Our target is an ACT domain-containing protein from Eubacteriales, and the sequence we have may be just one domain of it. The site we care about combines a helix, neighbouring strands and the loops around them.

Here is the target: MERTLRAFIPNEPEVMMRVLALLKRKGYQMSKILMEESTMEAGAWLHITFNAESPLFSGAVNTLCKVVDVSAVEEVD

And here is the starting binder, a nanobody of 122 residues: QVQLQESGGGLVQAGGSLRLSCAVSGSLISILMVGWYRQAPGKQREFVASIKSDGTTNYRDSVKGRFTISRDNAKNTVYLQMNSLKPEDTAVYYCNALTQSILNPDAYGNYWGQGTQVTVSS

Co-folded model of the target and the binder:
């Protein structure tokens, strides 16, 4: 079953690319990627949907939490 | 089970200060990150500030220099000191905790408090 995380990051493509490269290197299979920038604040929510073949979802949470530029992580819907 | 209790909200005049508290309770858990979010009527919930277990903090730009997040590990309580409050800071403030089970380190939880109202009058 697919599960989705969102991470709050600076609205900078380099940060997004670094996060995605890290997840790819750890073997995560990502079926959807969406970046929602906010007009009201400096930052963006990076939404990542993991397919059923990805490693344990909790490992992705831990990975994102350790990235310095990630200021929030939550599972969504 | 993990529970979060916010307190410290209220009515304050512009330029004033409030300190919000988020007490995190639960057995056999590690707290990886605590964050403050806020939601004004008719608006989406937005990130305000966070503190990680290693002490790393992050703030939305509009509150930098006015708000300070801190943690009392002995009490498992996280504080948001809000200074120089403006009417646009008016919202319900929620805390959120990202936790990890001590007995099962692959088990993570994301928990929300009930919210506390902050109202800043002009």
């Amino acid at each position: 079953m697919e599960r989705t995380l969102r991470a709050f990051i600076p609205n900078e493509p380099e940060v997004m690319m670094r996060v995605l490269a890290l997840l790819k290197r750890k073997g995560y299979q990502m079926s959807k990627i969406l970046m929602e920038e906010s007009t009201m604040e400096a930052g963006a929510w990076l939404h990542i949907t993991f397919n059923a073949e990805s490693p344990l979802f909790s490992g992705a949470v831990n990975t994102l939490c350790k990235v310095v530029d990630v200021s929030a992580v939550e599972e969504v819907d | 089970q993990v529970q979060l209790q916010e307190s410290g909200g209220g009515l304050v005049q512009a330029g004033g200060s409030l300190r919000l508290s988020c007490a995190v309770s639960g057995s056999l858990i590690s707290i990886l990150m605590v964050g403050w979010y806020r939601q004004a009527p008719g608006k989406q919930r937005e990130f305000v500030a966070s503190i990680k277990s290693d002490g790393t903090t992050n703030y939305r730009d509009s509150v930098k220099g006015r708000f300070t997040i801190s943690r009392d590990n002995a009490k498992n309580t996280v504080y948001l000191q809000m200074n120089s409050l403006k009417p646009e800071d008016t919202a319900v403030y929620y805390c959120n905790a990202l936790t990890q089970s001590i007995l099962n380190p692959d088990a993570y939880g994301n928990y929300w408090g009930q919210g506390t109202q902050v109202t800043v009058s002009s």

Numbering runs sequentially along each chain, with no antibody scheme. Nothing here is measured: the structures are computed, and every effect on binding reflects how a prediction model judges the interface.

At the outset, the nanobody's CDR3 lies against the target's helix at S58 and V61 and reaches the strand at V73 and E74. CDR2 hydrogen-bonds to the target's backbone between C65 and S71, CDR1 touches A72, and framework residues meet F8, E41 and W45. A script picks the mutations, and each step is built on and compared with the best design so far, the current lead.

We begin in CDR3 with L to Y at position 98, which is predicted to weaken binding. The leucine packs against V61 on the target's helix. With tyrosine, the model cannot place the binder confidently, so we have no new contacts to read. Either the ring or its hydroxyl could be at fault, and we keep leucine.

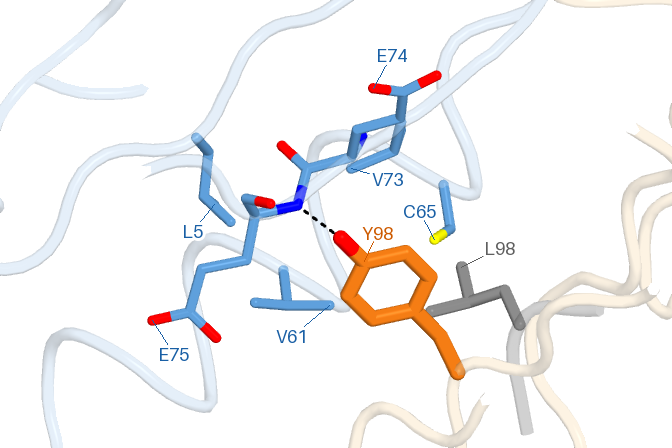
L to Y at position 98 near the target's V61, C65 and V73, with the old side chain gray, the new one orange and target residues blue. These views use one predicted model apiece and draw its polar contacts as dashes; the text follows the consensus of the predictions, so the two can differ.

Next, at the same spot, comes L to F at position 98, and the modelled interaction gets stronger. Phenylalanine still touches the target's V61 and extends to C65, V73 and E74, spanning helix and strand. The binder's R60 loses its salt bridge to the target's E41, and its D106 stops packing on L56, but the wider nonpolar contact seems to outweigh that. Since a ring fits, tyrosine's trouble was probably its hydroxyl. This becomes the current lead.

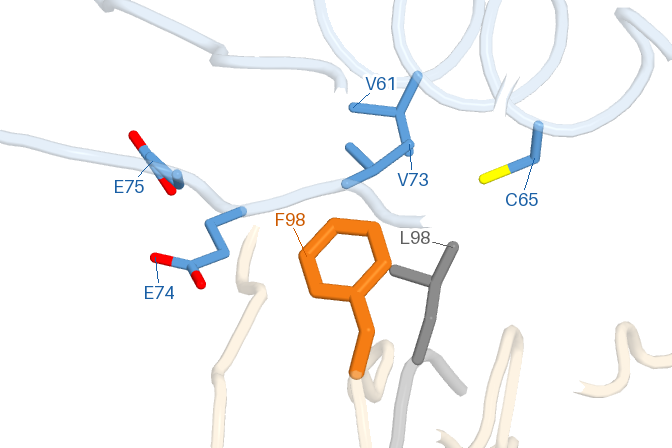
L to F at position 98, with the target's V61, C65, V73 and E74.

Still in CDR3, Y to F at position 108 is predicted to be beneficial. Both rings rest on the target's F57, S58 and V61, and elsewhere the binder's M33 picks up V73. The contacts at 108 itself don't explain the gain, though a largely nonpolar patch may prefer a ring with no hydroxyl to accommodate. We carry F108 forward alongside F98.

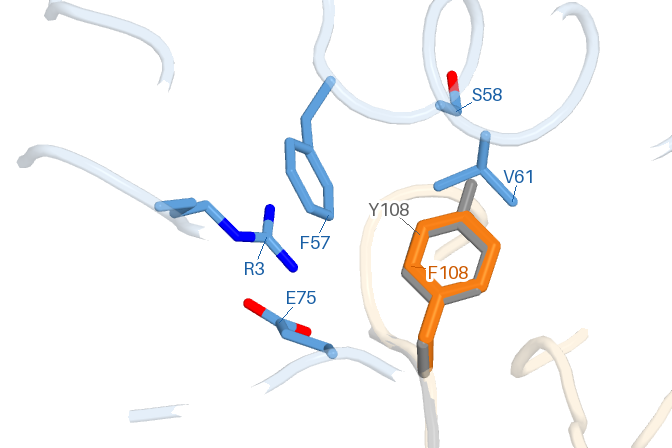
Y to F at position 108, with the target's F57, S58 and V61.

Over in CDR1, we try M to R at position 33, and the modelled interface deteriorates sharply. Methionine lies against the target's C65, A72 and V73. Arginine holds on to A72 and hydrogen-bonds to the backbone of S71, but gives up the others, while the binder's F47 shifts from F8 and S71 to E41. A charged group is probably a poor match for this greasy spot, and methionine stays.

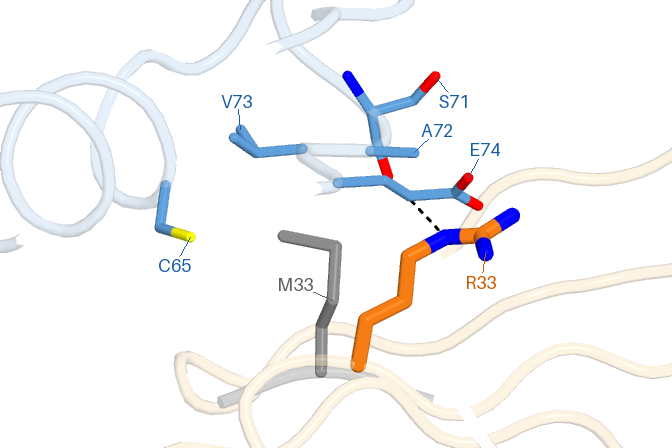
M to R at position 33, with the target's C65, S71, A72 and V73.

In CDR2, K to M at position 52 is expected to hurt a great deal. The lysine hydrogen-bonds to the target's backbone at C65, V67 and V70, where the helix runs out into a loop. Carbonyls at the end of a helix are natural partners for a positive amine. Methionine has similar length but cannot donate those bonds, which may be why no reliable pose emerges.

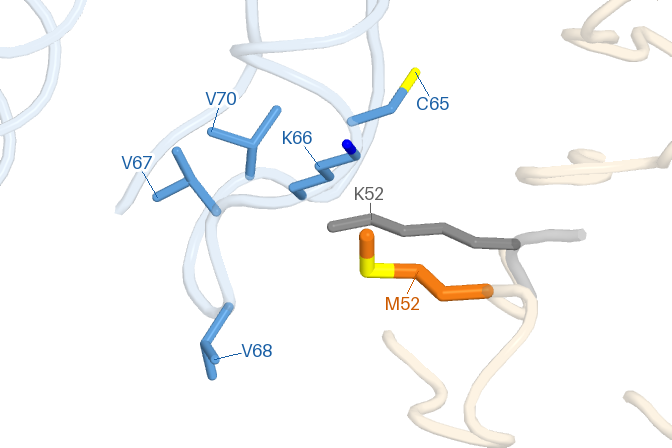
K to M at position 52, with the target's C65, V67 and V70.

Now we have a pair, M to E at position 33 and N to S at position 58. Together they are predicted to be strongly deleterious. In the current lead, M33 covers nonpolar target residues, while N58 in CDR2 bonds to the backbone of the target's V68 and packs on S71. The variant's placement is uncertain. Burying a charge and shortening a hydrogen-bonding side chain could each be costly, and we cannot divide the blame.

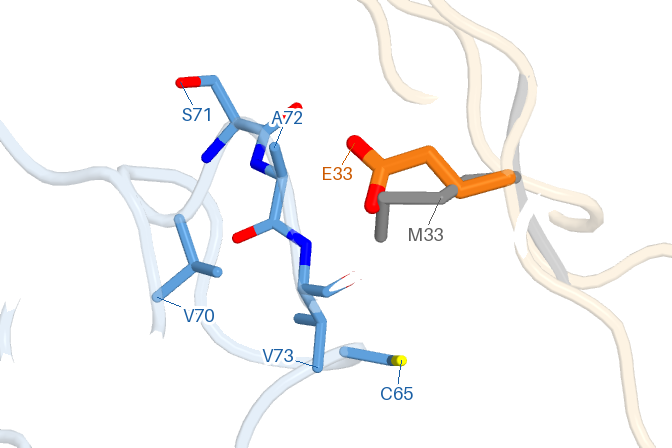
M to E at position 33, with the variant laid onto the earlier design's pose beside the target's C65, A72 and V73.

With S to N at position 50, the modelled interaction gets much weaker. This CDR2 serine hydrogen-bonds to the backbone of the target's S71, and so does asparagine. The binder's F47, however, loses the target's F8, and new contacts from L32 to C65 and R60 to E41 don't compensate. My inference is that the larger side chain changes how the binder sits.

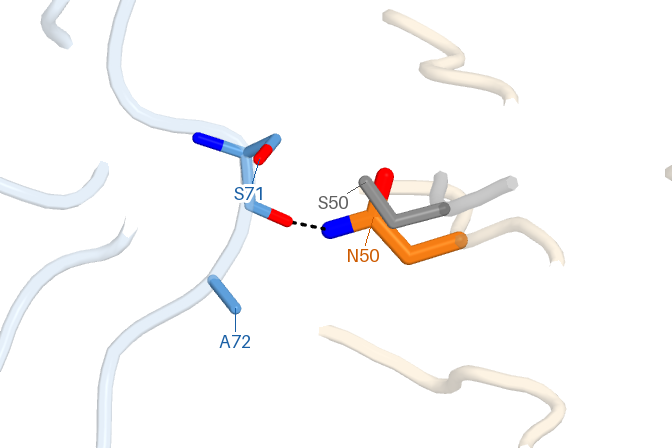
S to N at position 50, with the target's S71 and A72.

Take N to L at position 58, which is predicted to weaken binding substantially. Leucine is about the same size and still packs on the target's S71, but it cannot make the hydrogen bond to the V68 backbone. The binder's M33 and F47 also lose V73 and F8, respectively, although R60 regains its salt bridge. The amide appears to matter more than the shape.

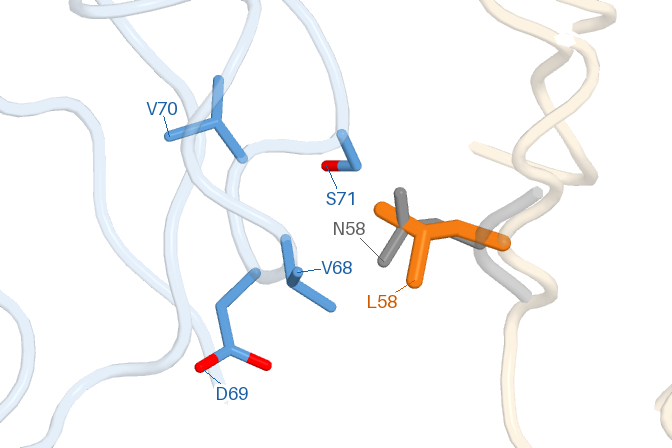
N to L at position 58, with the target's V68 and S71.

What about K to R at position 52? The modelled interface deteriorates badly. Arginine keeps the backbone bonds to the target's C65, V67 and V70 and adds one to V68. Its packing moves from C65 to V68, and the binder's M33 loses V73. These contacts hardly account for so large a drop, but the broad guanidinium may fit less well than lysine's compact tip.

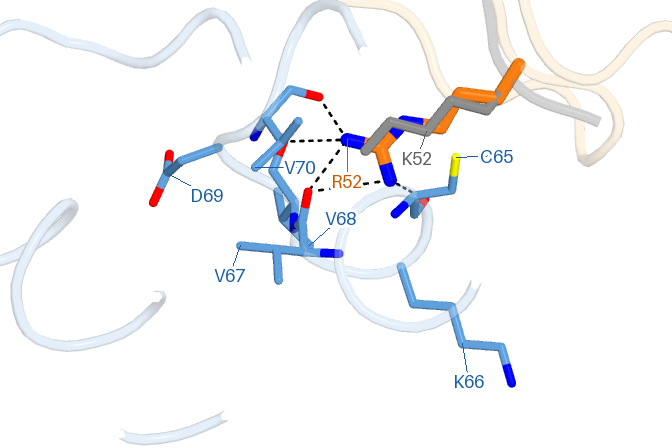
K to R at position 52, with the target's C65, V67, V68 and V70.

The next step combines S to G at position 50 with N to I at position 110, and it is expected to hurt severely. In the current lead, S50 bonds to the target's backbone at S71, and N110 in CDR3 does so at V73 and E75. Neither replacement has a side chain that can do this. The model finds no convincing arrangement, and we cannot say which mutation matters more.

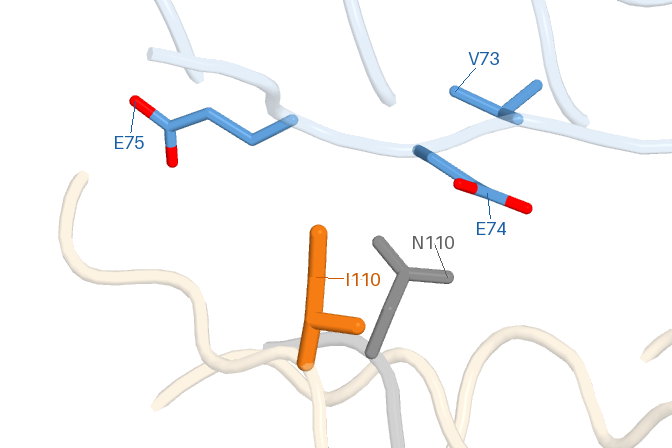
N to I at position 110, with the target's V73, E74 and E75.

On its own, S to M at position 50 is predicted to be highly deleterious. Methionine merely packs on the target's S71, where serine made a hydrogen bond. The binder's F47 again loses F8, and its N110 loses the bond to E75. Taken with asparagine, this suggests that position 50 has little room to spare.

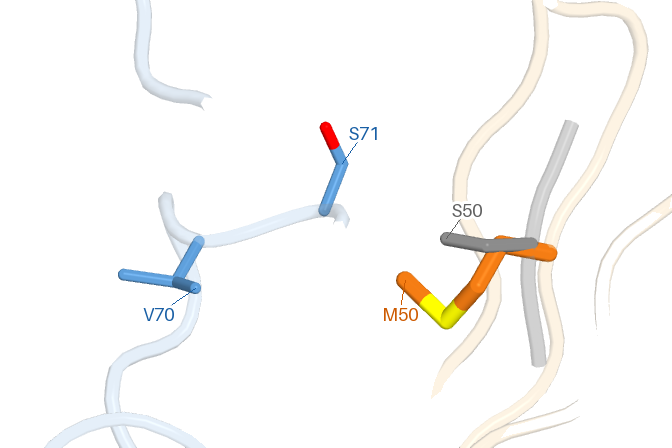
S to M at position 50, with the target's V70 and S71.

When we put in N to F at position 58, the modelled interaction gets weaker. The ring spreads over the target's V68, D69, V70 and S71, but the backbone bond to V68 is gone, and the binder's M33, F47 and K52 each lose some packing. The ring's broader contact may explain why the setback is milder than with leucine. We stay with asparagine.

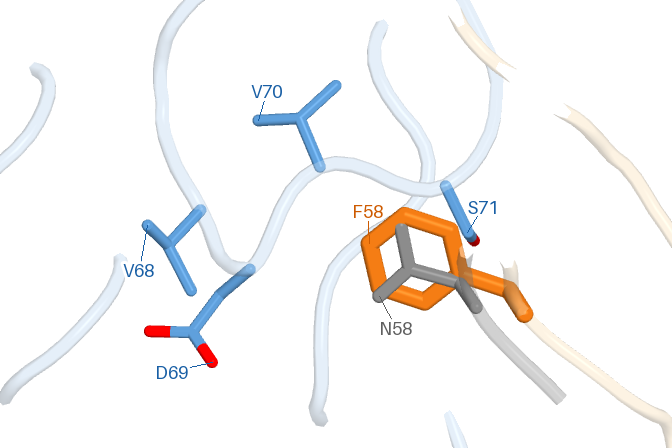
N to F at position 58, with the target's V68, D69, V70 and S71.

L to S at position 32, together with S to N at position 50, is predicted to weaken binding greatly. L32, in CDR1, only grazes the target's V61 and C65, and the variant gives no trustworthy pose. N50 was already very costly alone, so we learn little about serine at 32.

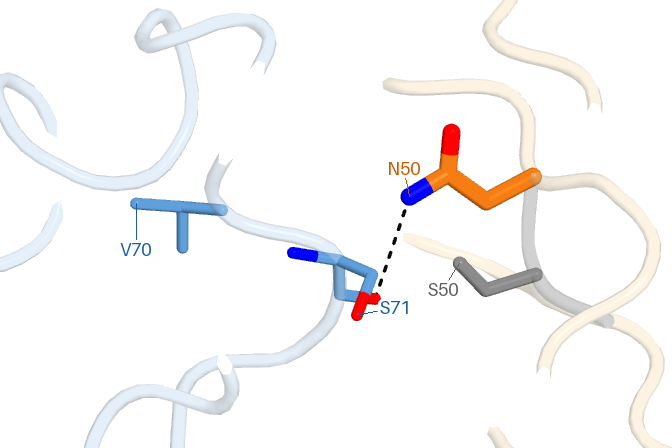
S to N at position 50, with the target's V70 and S71.

Then comes L to I at position 32, which is predicted to be neutral. Leucine brushes the target's V61 and C65, isoleucine brushes just C65, and the binder's F98 loses its contact with C65. A similar side chain at the fringe of the interface seems to make little difference, and the current lead stands.

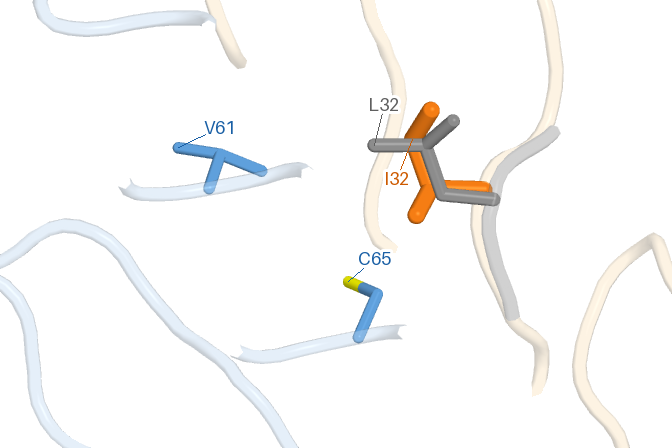
L to I at position 32, with the target's V61 and C65.

For L to A at position 32 plus N to S at position 58, the modelled interface deteriorates markedly. Again the binder has no dependable placement. L32 makes so little contact that I suspect the loss of N58's bond to the target's V68, but serine at 58 has not been tested alone, and L32 could also support its own loop.

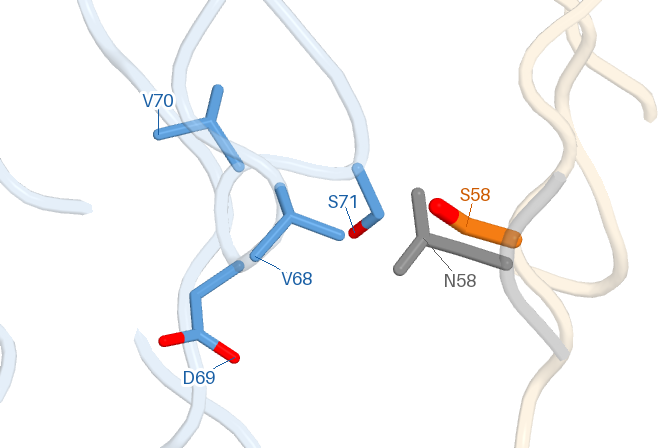
N to S at position 58, with the target's V68, D69, V70 and S71.

Back in CDR3, we pair D to E at position 106 with N to T at position 110, and this is expected to help. Aspartate already forms a salt bridge with the target's R3, a hydrogen bond to R3 through its own backbone, and another to the backbone of S58. Glutamate, one carbon longer, keeps these, adds bonds to the F57 backbone and the S58 side chain, and packs on L56 and S58. Threonine stays against the target's E74 but gives up the backbone bonds to V73 and E75. Elsewhere, the binder's R60 recovers its salt bridge and F98 loses C65. Glutamate's reach toward the start of the helix is an appealing explanation, but neither mutation is isolated. Both enter the current lead.

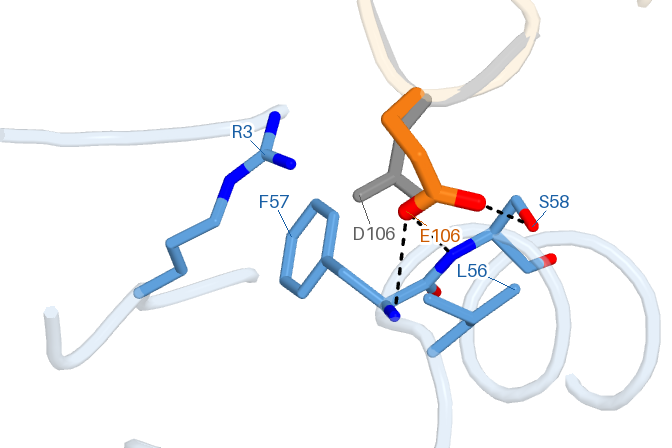
D to E at position 106, with the target's R3, L56, F57 and S58.

From there, E to W at position 106 is predicted to be very deleterious. Glutamate ties the target's R3 to the region around F57 and S58. Tryptophan is bulky and uncharged, so it can neither form the salt bridge nor accept the same hydrogen bonds, a plausible reason why the pose becomes uncertain. We retain glutamate.

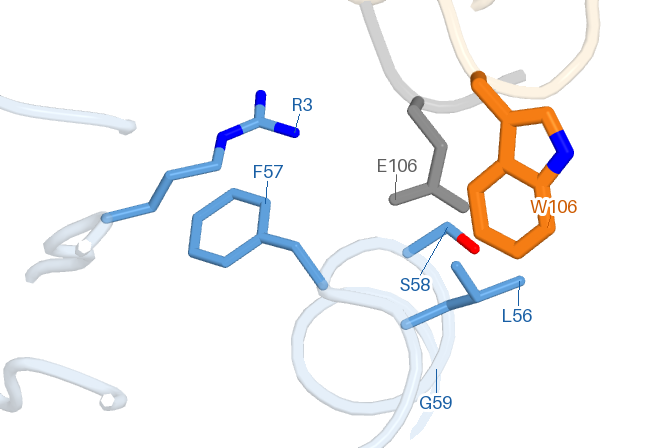
E to W at position 106, with the variant laid onto the earlier design's pose beside the target's R3, L56, F57 and S58.

With F to L at position 98, a return to the starting residue, the modelled interaction gets weaker. Phenylalanine touches the target's V61, V73 and E74, whereas leucine reaches only V73. New contacts from the binder's M33 to S71 and Q44 to T39 don't make up for it. This supports the idea that the ring fills the space between helix and strand, and it stays.

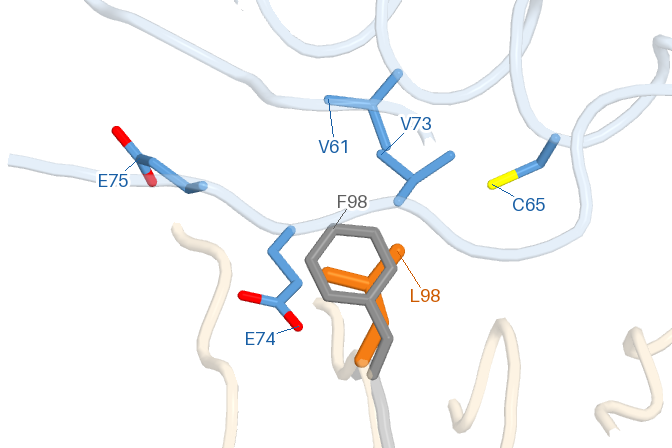
F to L at position 98, with the target's V61, V73 and E74.

We revisit N to L at position 58 on the updated lead, and it is again expected to hurt heavily. Leucine keeps the packing on the target's S71 and drops the bond to V68. This time no other contacts change, which points more directly to that hydrogen bond.

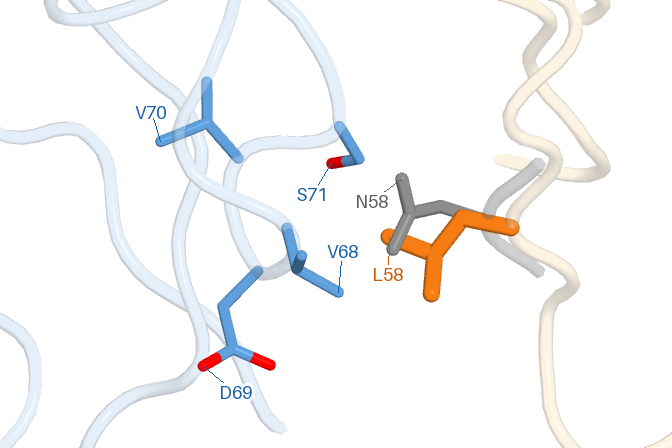
N to L at position 58, with the target's V68, D69, V70 and S71.

The best design overall therefore carries F98, E106, F108 and T110, all in CDR3. Its modelled interface is confident, and it is predicted to bind far better than the starting nanobody.

Here is its sequence: QVQLQESGGGLVQAGGSLRLSCAVSGSLISILMVGWYRQAPGKQREFVASIKSDGTTNYRDSVKGRFTISRDNAKNTVYLQMNSLKPEDTAVYYCNAFTQSILNPEAFGTYWGQGTQVTVSS

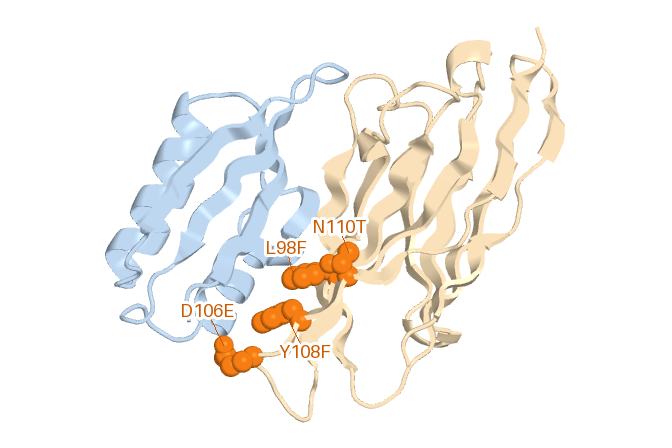
The final complex, with the target pale blue, the binder pale orange and the side chains that differ from the start as orange spheres.

So what does this target want? The predictions favor nonpolar side chains over its helix and adjoining strand: phenylalanine at binder position 98 against V61 and V73, phenylalanine at 108 against F57 and V61, and methionine at 33 against C65 and A72. Along the target's exposed backbone from C65 to S71, they favor closely fitted hydrogen-bond donors, namely the binder's small S50, its charged K52 and the amide of N58. Near the target's R3 and S58, they favor an acid at 106, with glutamate best supported in combination with threonine at 110. Peripheral position 32 tolerates a conservative swap.

The same predictions argue against hydroxyls on the rings at 98 and 108, charge at 33, extra bulk at 50, arginine at 52, and hydrophobic replacements at 52, 58 or 106. Extra contacts alone are no guarantee of a better modelled interface, which seems to depend on each side chain matching both the chemistry and the space it meets.